How does a small helical protein grip a surface that is both greasy and charged? The target here, a DUF924 domain-containing protein, presents tryptophans and a leucine among arginines and an aspartate. A binder has to cover the oily side chains without stranding the charges.

Target sequence: MSSPRDILNFWFAEGMQTFRAAWFKRDDAFDAEIRQHFGNLVVPAREGALDAWAETPEGALALLLLLDQFPRNLFRGSPEAFASDAHARQVARRAVLERRHDLAMGTVARSFFYLPFEHGEAMEDQNLSVALFEGLRDDAASRAPGGTIDYAWRHWLVIHRFGRFPHRNKVLGRTDTPDETLYLARPDAGF

Starting binder: MDDIEEALEEYLLDRLGIDDEEIDDVDDVDTENIDLDNFEEYFDGDLAEAVSMLLIVYDPDSPEFRKGLKRLVKAYRKKKRRNR

Modelled complex:
Amino acid sequence: MSSPRDILNFWFAEGMQTFRAAWFKRDDAFDAEIRQHFGNLVVPAREGALDAWAETPEGALALLLLLDQFPRNLFRGSPEAFASDAHARQVARRAVLERRHDLAMGTVARSFFYLPFEHGEAMEDQNLSVALFEGLRDDAASRAPGGTIDYAWRHWLVIHRFGRFPHRNKVLGRTDTPDETLYLARPDAGF
Amino acid sequence: MDDIEEALEEYLLDRLGIDDEEIDDVDDVDTENIDLDNFEEYFDGDLAEAVSMLLIVYDPDSPEFRKGLKRLVKAYRKKKRRNR
């Protein structure tokens, strides 16, 4: 069975502080590698079988990737992409607020502890997200337009406005409101 | 940072390239004639985007919006002078 280190070596193959475009842009070869090497861990992680990984900073980060990131790579266009998001937030909340595992990481890796909150449709999660991402402001890339702080605030604004992410409506079988229909017509909808 | 709306304003100012609290004196900024339904005609893309974000949170008739708008305009003008 793959270990936390195997996951981190894969995800951060270009270095722990090096951005990789494949993290946030569809890349079929990258998705295929995730499926081949780690696809068998995604359901066990969702079911709580790997929760003990969260006892250490590296284990917590690897678990959060399995809960919050890998399903988005593996289940594009399906509600299953979001199925472990609530579990990811529970793990992240303990790892960050109780244990401060995030502080063991540099800025790029640390942001993956915070992304589960950015993905939440509750205003409380969004308030926590922007508070945590604002803590990355010493990093110039994080505070630039298009950086992680900017994306945190863009998500916050959408939840403040609509109470949910309208770009998920189709996948989740949710009917758009008229205001969401207008929003979704914009080229920047969905980030 | 105890007020999320204040944090949003600070984020918007920083996004325009001014992370500086000296943008509190806005008495010299005139925004009375801006048509908020068509504000992109008055502002370029960076400023227009910041104003659209402010409008999500504040009522355009509120004193909070008026002050925030003046702060954004002043910060943008300061950025433009620095980049010449």

Every structure and binding effect described here comes from a computer model, with nothing measured. The binder has 84 residues, so all residues numbered above 100 below are the target's. Each design is compared with the baseline, the best design up to that point.

## Design 1

What's the binding verdict on A to I at position 7, D to E at 14 and R to V at 15?

Prediction: Unfavorable, with much weaker binding. In the baseline's first helix, A7 touches W153, while D14 and R15 form salt bridges with R137 and D150. The variant has no reliable pose. Valine cannot pair with D150, a plausible cost, though the substitutions cannot be separated.

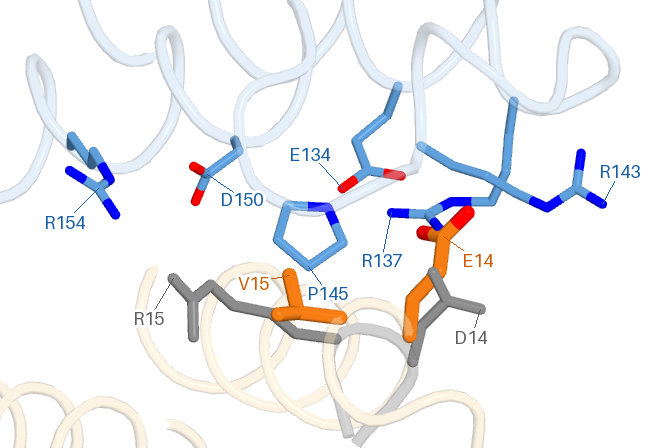
R to V at position 15 and D to E at 14, overlaid on the earlier pose near R137 and D150, with old side chains gray, new ones orange and target residues blue. Only one of the repeated predictions is pictured each time, with dashes for its possible hydrogen bonds; the description keeps to bonds found in a majority of the models.

## Design 2

Is the variant with Y to P at position 11 and E to S at 49 a weaker or stronger partner?

Prediction: Much weaker, it appears. Y11 lies against W153 and hydrogen-bonds to D150, and E49, in the second helix, pairs with R154. The model cannot place the variant confidently. Proline may disrupt the first helix, and serine lacks the charge for a salt bridge.

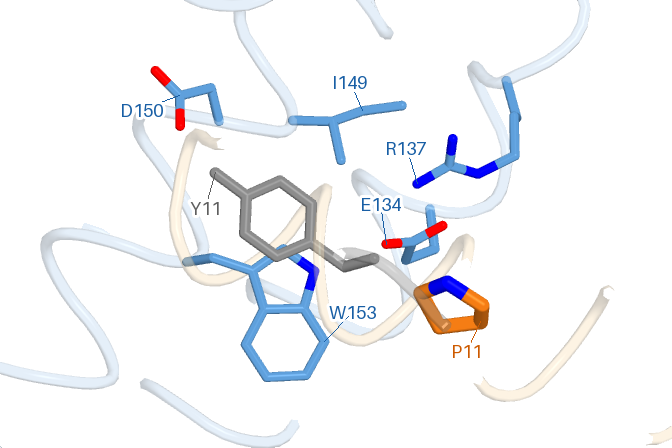
Y to P at position 11, overlaid on the earlier pose near D150 and W153.

## Design 3

Do A to H at position 7 and D to E at 24 help or hurt?

Prediction: They help. H7 keeps alanine's contact with W153, perhaps offering it more surface, while loop position 24 has no lasting target contact either way. The binder shifts, bringing A48 against W156 and H160 but losing the E49–R154 bridge. Both substitutions enter the baseline.

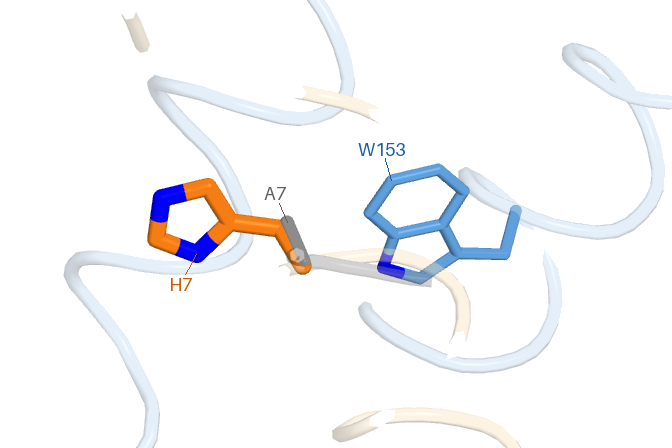
A to H at position 7, beside W153.

## Design 4

Do R to Y at position 15 and V to F at 51 make the binder stick better?

Prediction: No, they make binding far worse, and no dependable pose emerges. Tyrosine gives up R15's charge pairing with D150. V51 only grazes L157, and a bulky ring there may crowd the second helix.

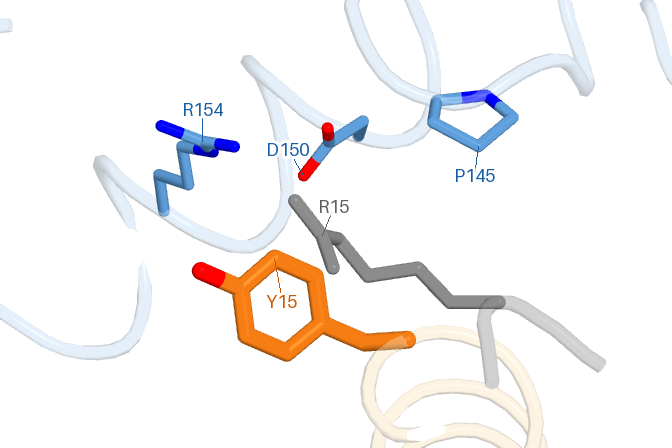
R to Y at position 15, near P145, D150 and R154.

## Design 5

Suppose V to A at position 57 and D to P at 59 were present. Would this be a poorer binder?

Prediction: No, a far better one. Both old residues merely brush R186. In the shifted pose, the backbone of A57 hydrogen-bonds to H160, P59 rests against R161, and E5 reaches W156 and H160. A smaller side chain and a stiffer loop may let the end of the second helix settle closer. The pair is carried forward.

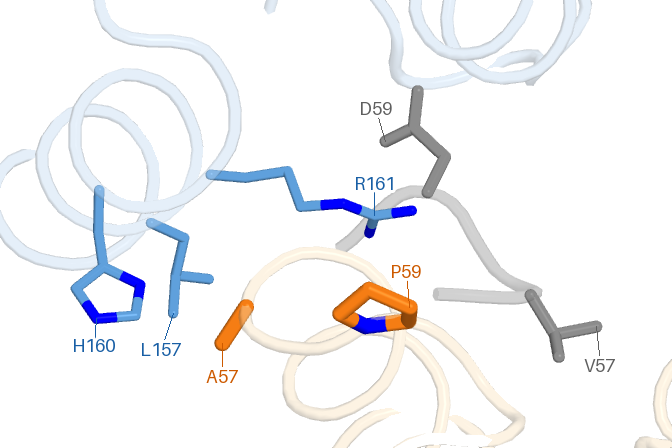
V to A at position 57 and D to P at 59 near H160 and R161, with the old binder overlaid on the new pose.

## Design 6

What's the verdict on L to F at position 8 with E to D at 49?

Prediction: Unfavorable, with far weaker binding. F8 keeps leucine's contacts with W153 and L157 and adds W156. The baseline's E49 is paired with R154 again, and the shorter aspartate loses that bridge, apparently for lack of reach.

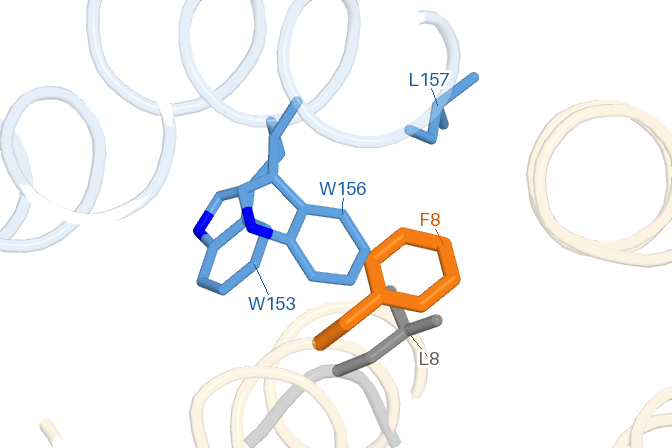
L to F at position 8, among W153, W156 and L157.

## Design 7

Do I to L at position 4, D to Y at 14 and A to I at 57 make a weaker or stronger partner?

Prediction: A much weaker one, with no trustworthy pose. In the baseline, I4 contacts N127, V130 and both tryptophans. Tyrosine removes the charge facing R137, and isoleucine restores bulk where the backbone meets H160. Any of the three could contribute.

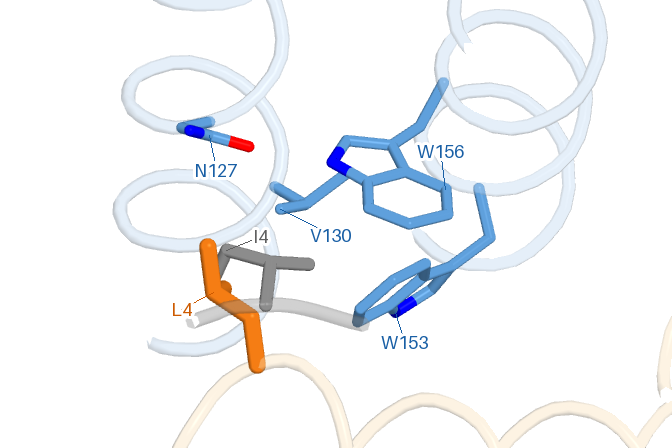
I to L at position 4, near N127, V130, W153 and W156.

## Design 8

Do L to F at position 8 and N to R at 83 help or hurt?

Prediction: They hurt. F8 again adds W156, and position 83, in the third helix, stays off the interface. Phenylalanine is the likelier culprit, although its contacts do not show why. The loss is milder than in design 6, suggesting that shortening E49 has its own cost.

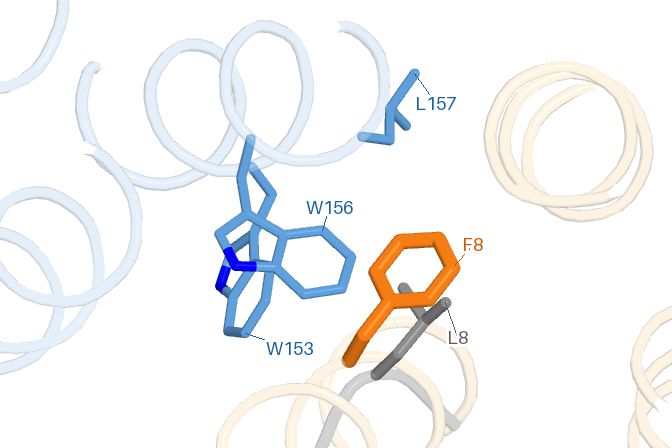
L to F at position 8, with W153, W156 and L157.

## Design 9

Do E to D at position 5 and R to K at 15 improve the grip?

Prediction: No, binding stays roughly where it was. K15 loses arginine's contact with P145 but keeps the D150 bridge, suggesting that positive charge is what counts here. D5 retains W156 and releases H160. Meanwhile I4 leaves N127, V130 and W153, as L8 gains W156 and A57 gains L157. The baseline stands.

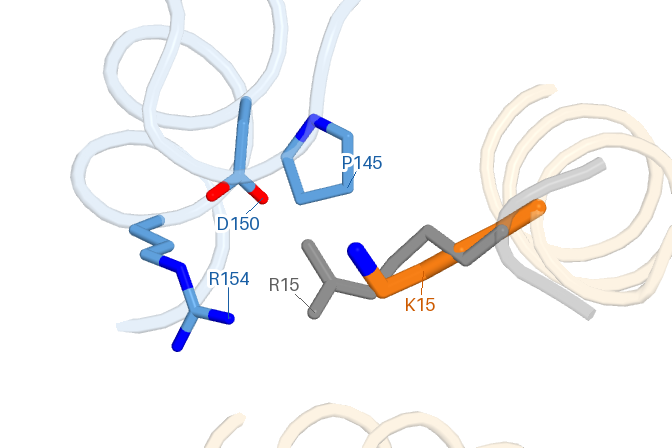
R to K at position 15, near D150 and R154.

## Design 10

Suppose we had I to E at position 4 and E to P at 5. Would binding suffer?

Prediction: Yes, badly. E4 keeps only W156 from isoleucine's broad footprint, and P5 loses both W156 and H160. A charge probably suits this greasy patch poorly, and proline may constrain the approach to the first helix.

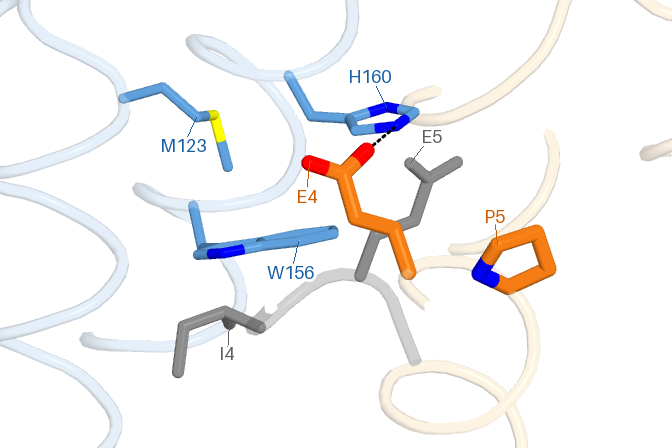
I to E at position 4 and E to P at 5 near W156 and H160, with the old binder overlaid on the new pose.

## Design 11

What's the verdict on I to L at position 4 with Y to F at 58?

Prediction: Unfavorable, by a wide margin. L4 touches only W156. In the loop after the second helix, Y58 lies against H160, whereas F58 just skims R161. E5 also loses its packing against W156 and H160. Small changes in branching and polarity seem enough to unsettle this edge.

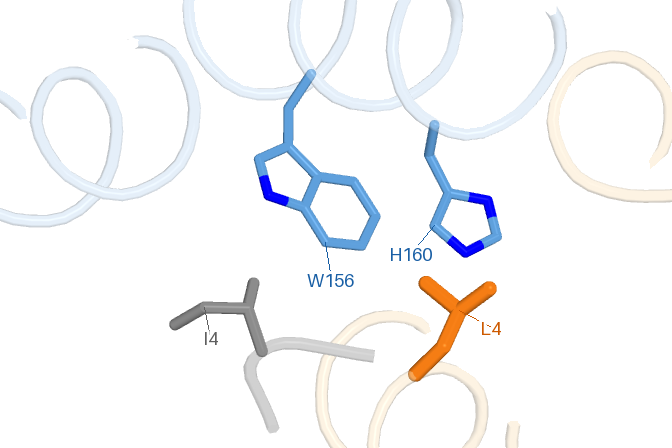
I to L at position 4 near W156 and H160, with the old binder overlaid on the new pose.

## Design 12

Is the variant with E to D at position 5, D to A at 20 and L to M at 47 a weaker or stronger partner?

Prediction: Stronger, it appears. As in design 9, D5 keeps W156 and drops H160, I4 withdraws, and L8 and A57 gain W156 and L157 respectively. Positions 20 and 47 make no steady contact before or after, so the contacts leave the gain unexplained. All three join the baseline.

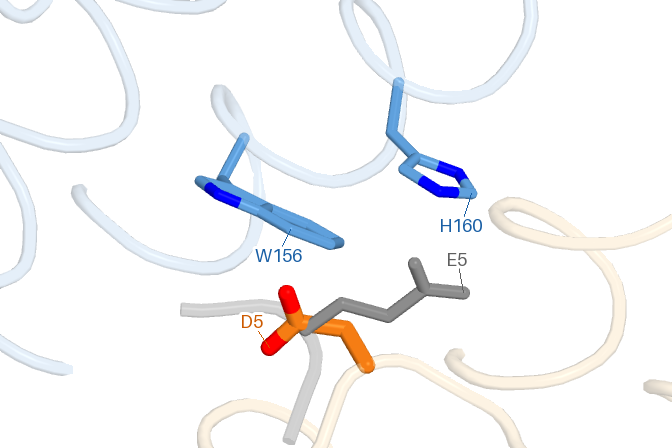
E to D at position 5, near W156 and H160.

## Design 13

Do D to V at position 5 and L to Y at 8 help or hurt?

Prediction: They hurt greatly. V5 loses W156, and Y8 holds only W153, where leucine also reaches W156 and L157. The D14–R137 bridge disappears, and E49 moves near the like-charged D150. As with phenylalanine, a ring may fit position 8 poorly.

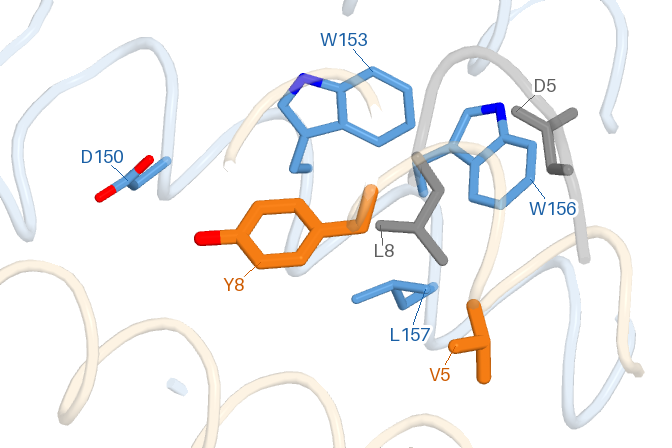
L to Y at position 8 and D to V at 5, near W153, W156 and L157.

## Design 14

Do S to Y at position 52, I to L at 56 and P to D at 59 make the binder stick better?

Prediction: No, they make binding much worse. Y52 leans on R186 without serine's hydrogen bond. L56 keeps L157 and gains F162, but loses R186 and the backbone hydrogen bond to R161. D59 lets go of R161, and the binder shifts. The extra greasy contact apparently cannot repay these losses.

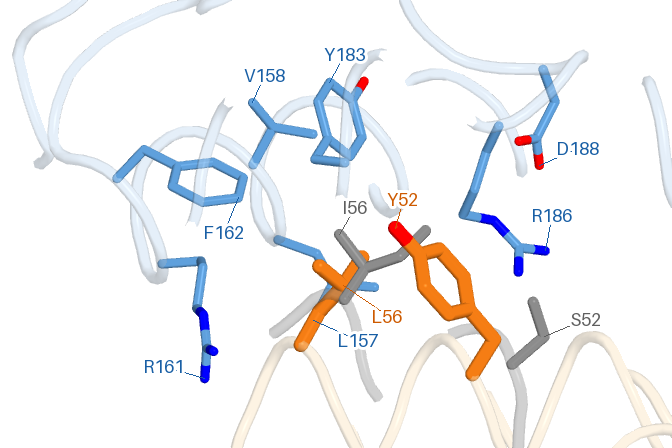
I to L at position 56 and S to Y at 52, near L157, R161, F162 and R186.

## Design 15

Suppose L to Q at position 8, R to L at 15 and I to V at 56 were present. Would this be a poorer binder?

Prediction: Yes, far poorer, with no settled pose. Glutamine brings polarity to the tryptophan patch, leucine cannot bridge to D150, and valine offers L157 less surface. Each is a plausible liability.

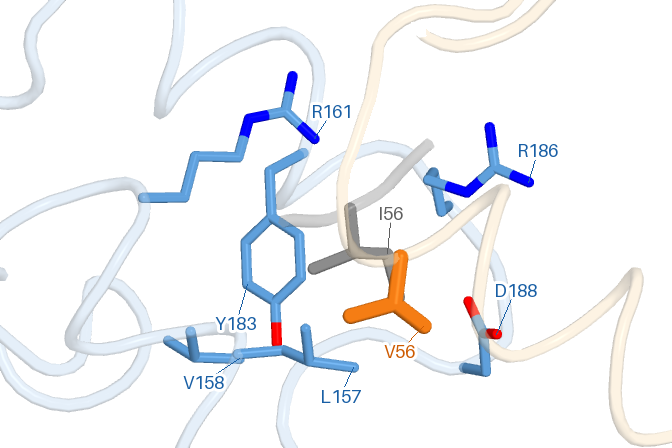
I to V at position 56, near L157, R161 and R186.

## Design 16

What's the verdict on E to Q at position 49 with Y to N at 58?

Prediction: Unfavorable, with much weaker binding and an uncertain pose. Glutamine keeps glutamate's length but not its charge for R154, and asparagine removes the ring beside H160. Either loss could matter.

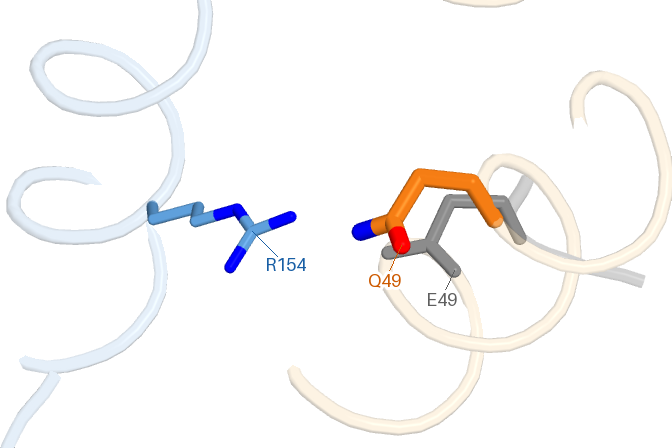
E to Q at position 49, beside R154.

## What this target wants

Design 12 is the best overall, with a confidently modelled interface and far better predicted binding than the start. It carries D5, H7, A20, E24, M47, A57 and P59.

Final binder: MDDIDEHLEEYLLDRLGIDAEEIEDVDDVDTENIDLDNFEEYFDGDMAEAVSMLLIAYPPDSPEFRKGLKRLVKAYRKKKRRNR

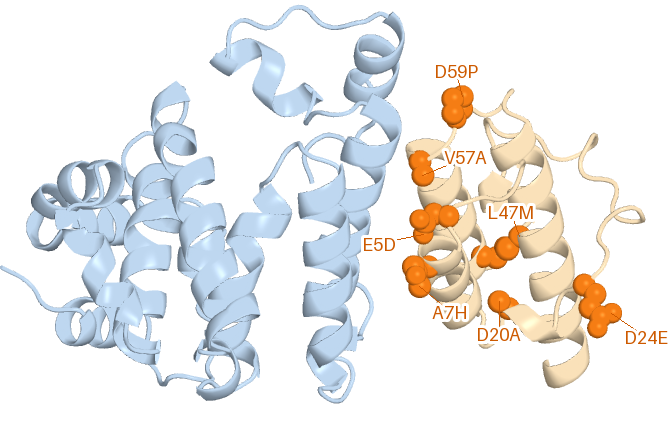
The final complex, target pale blue and binder pale orange, with side chains that differ from the start as orange spheres.

The predictions favor a greasy center: L8 against W153, W156 and L157, with H7 and Y11 along W153, and M53 and I56 on L157. Around it, they favor matched charges: an acid at 14 for R137, arginine or perhaps lysine at 15 for D150, and a full-length glutamate at 49 for R154. At the edges, they prefer an acidic residue at 5, S52 for its hydrogen bond to R186, and a small A57 followed by Y58 and P59 beside H160 and R161.

They argue against rings at 8, neutralizing the salt bridges, proline at 5 or 11, and replacing I4, I56 or Y58, even conservatively. Since every design combines substitutions, these preferences for individual positions remain inferences.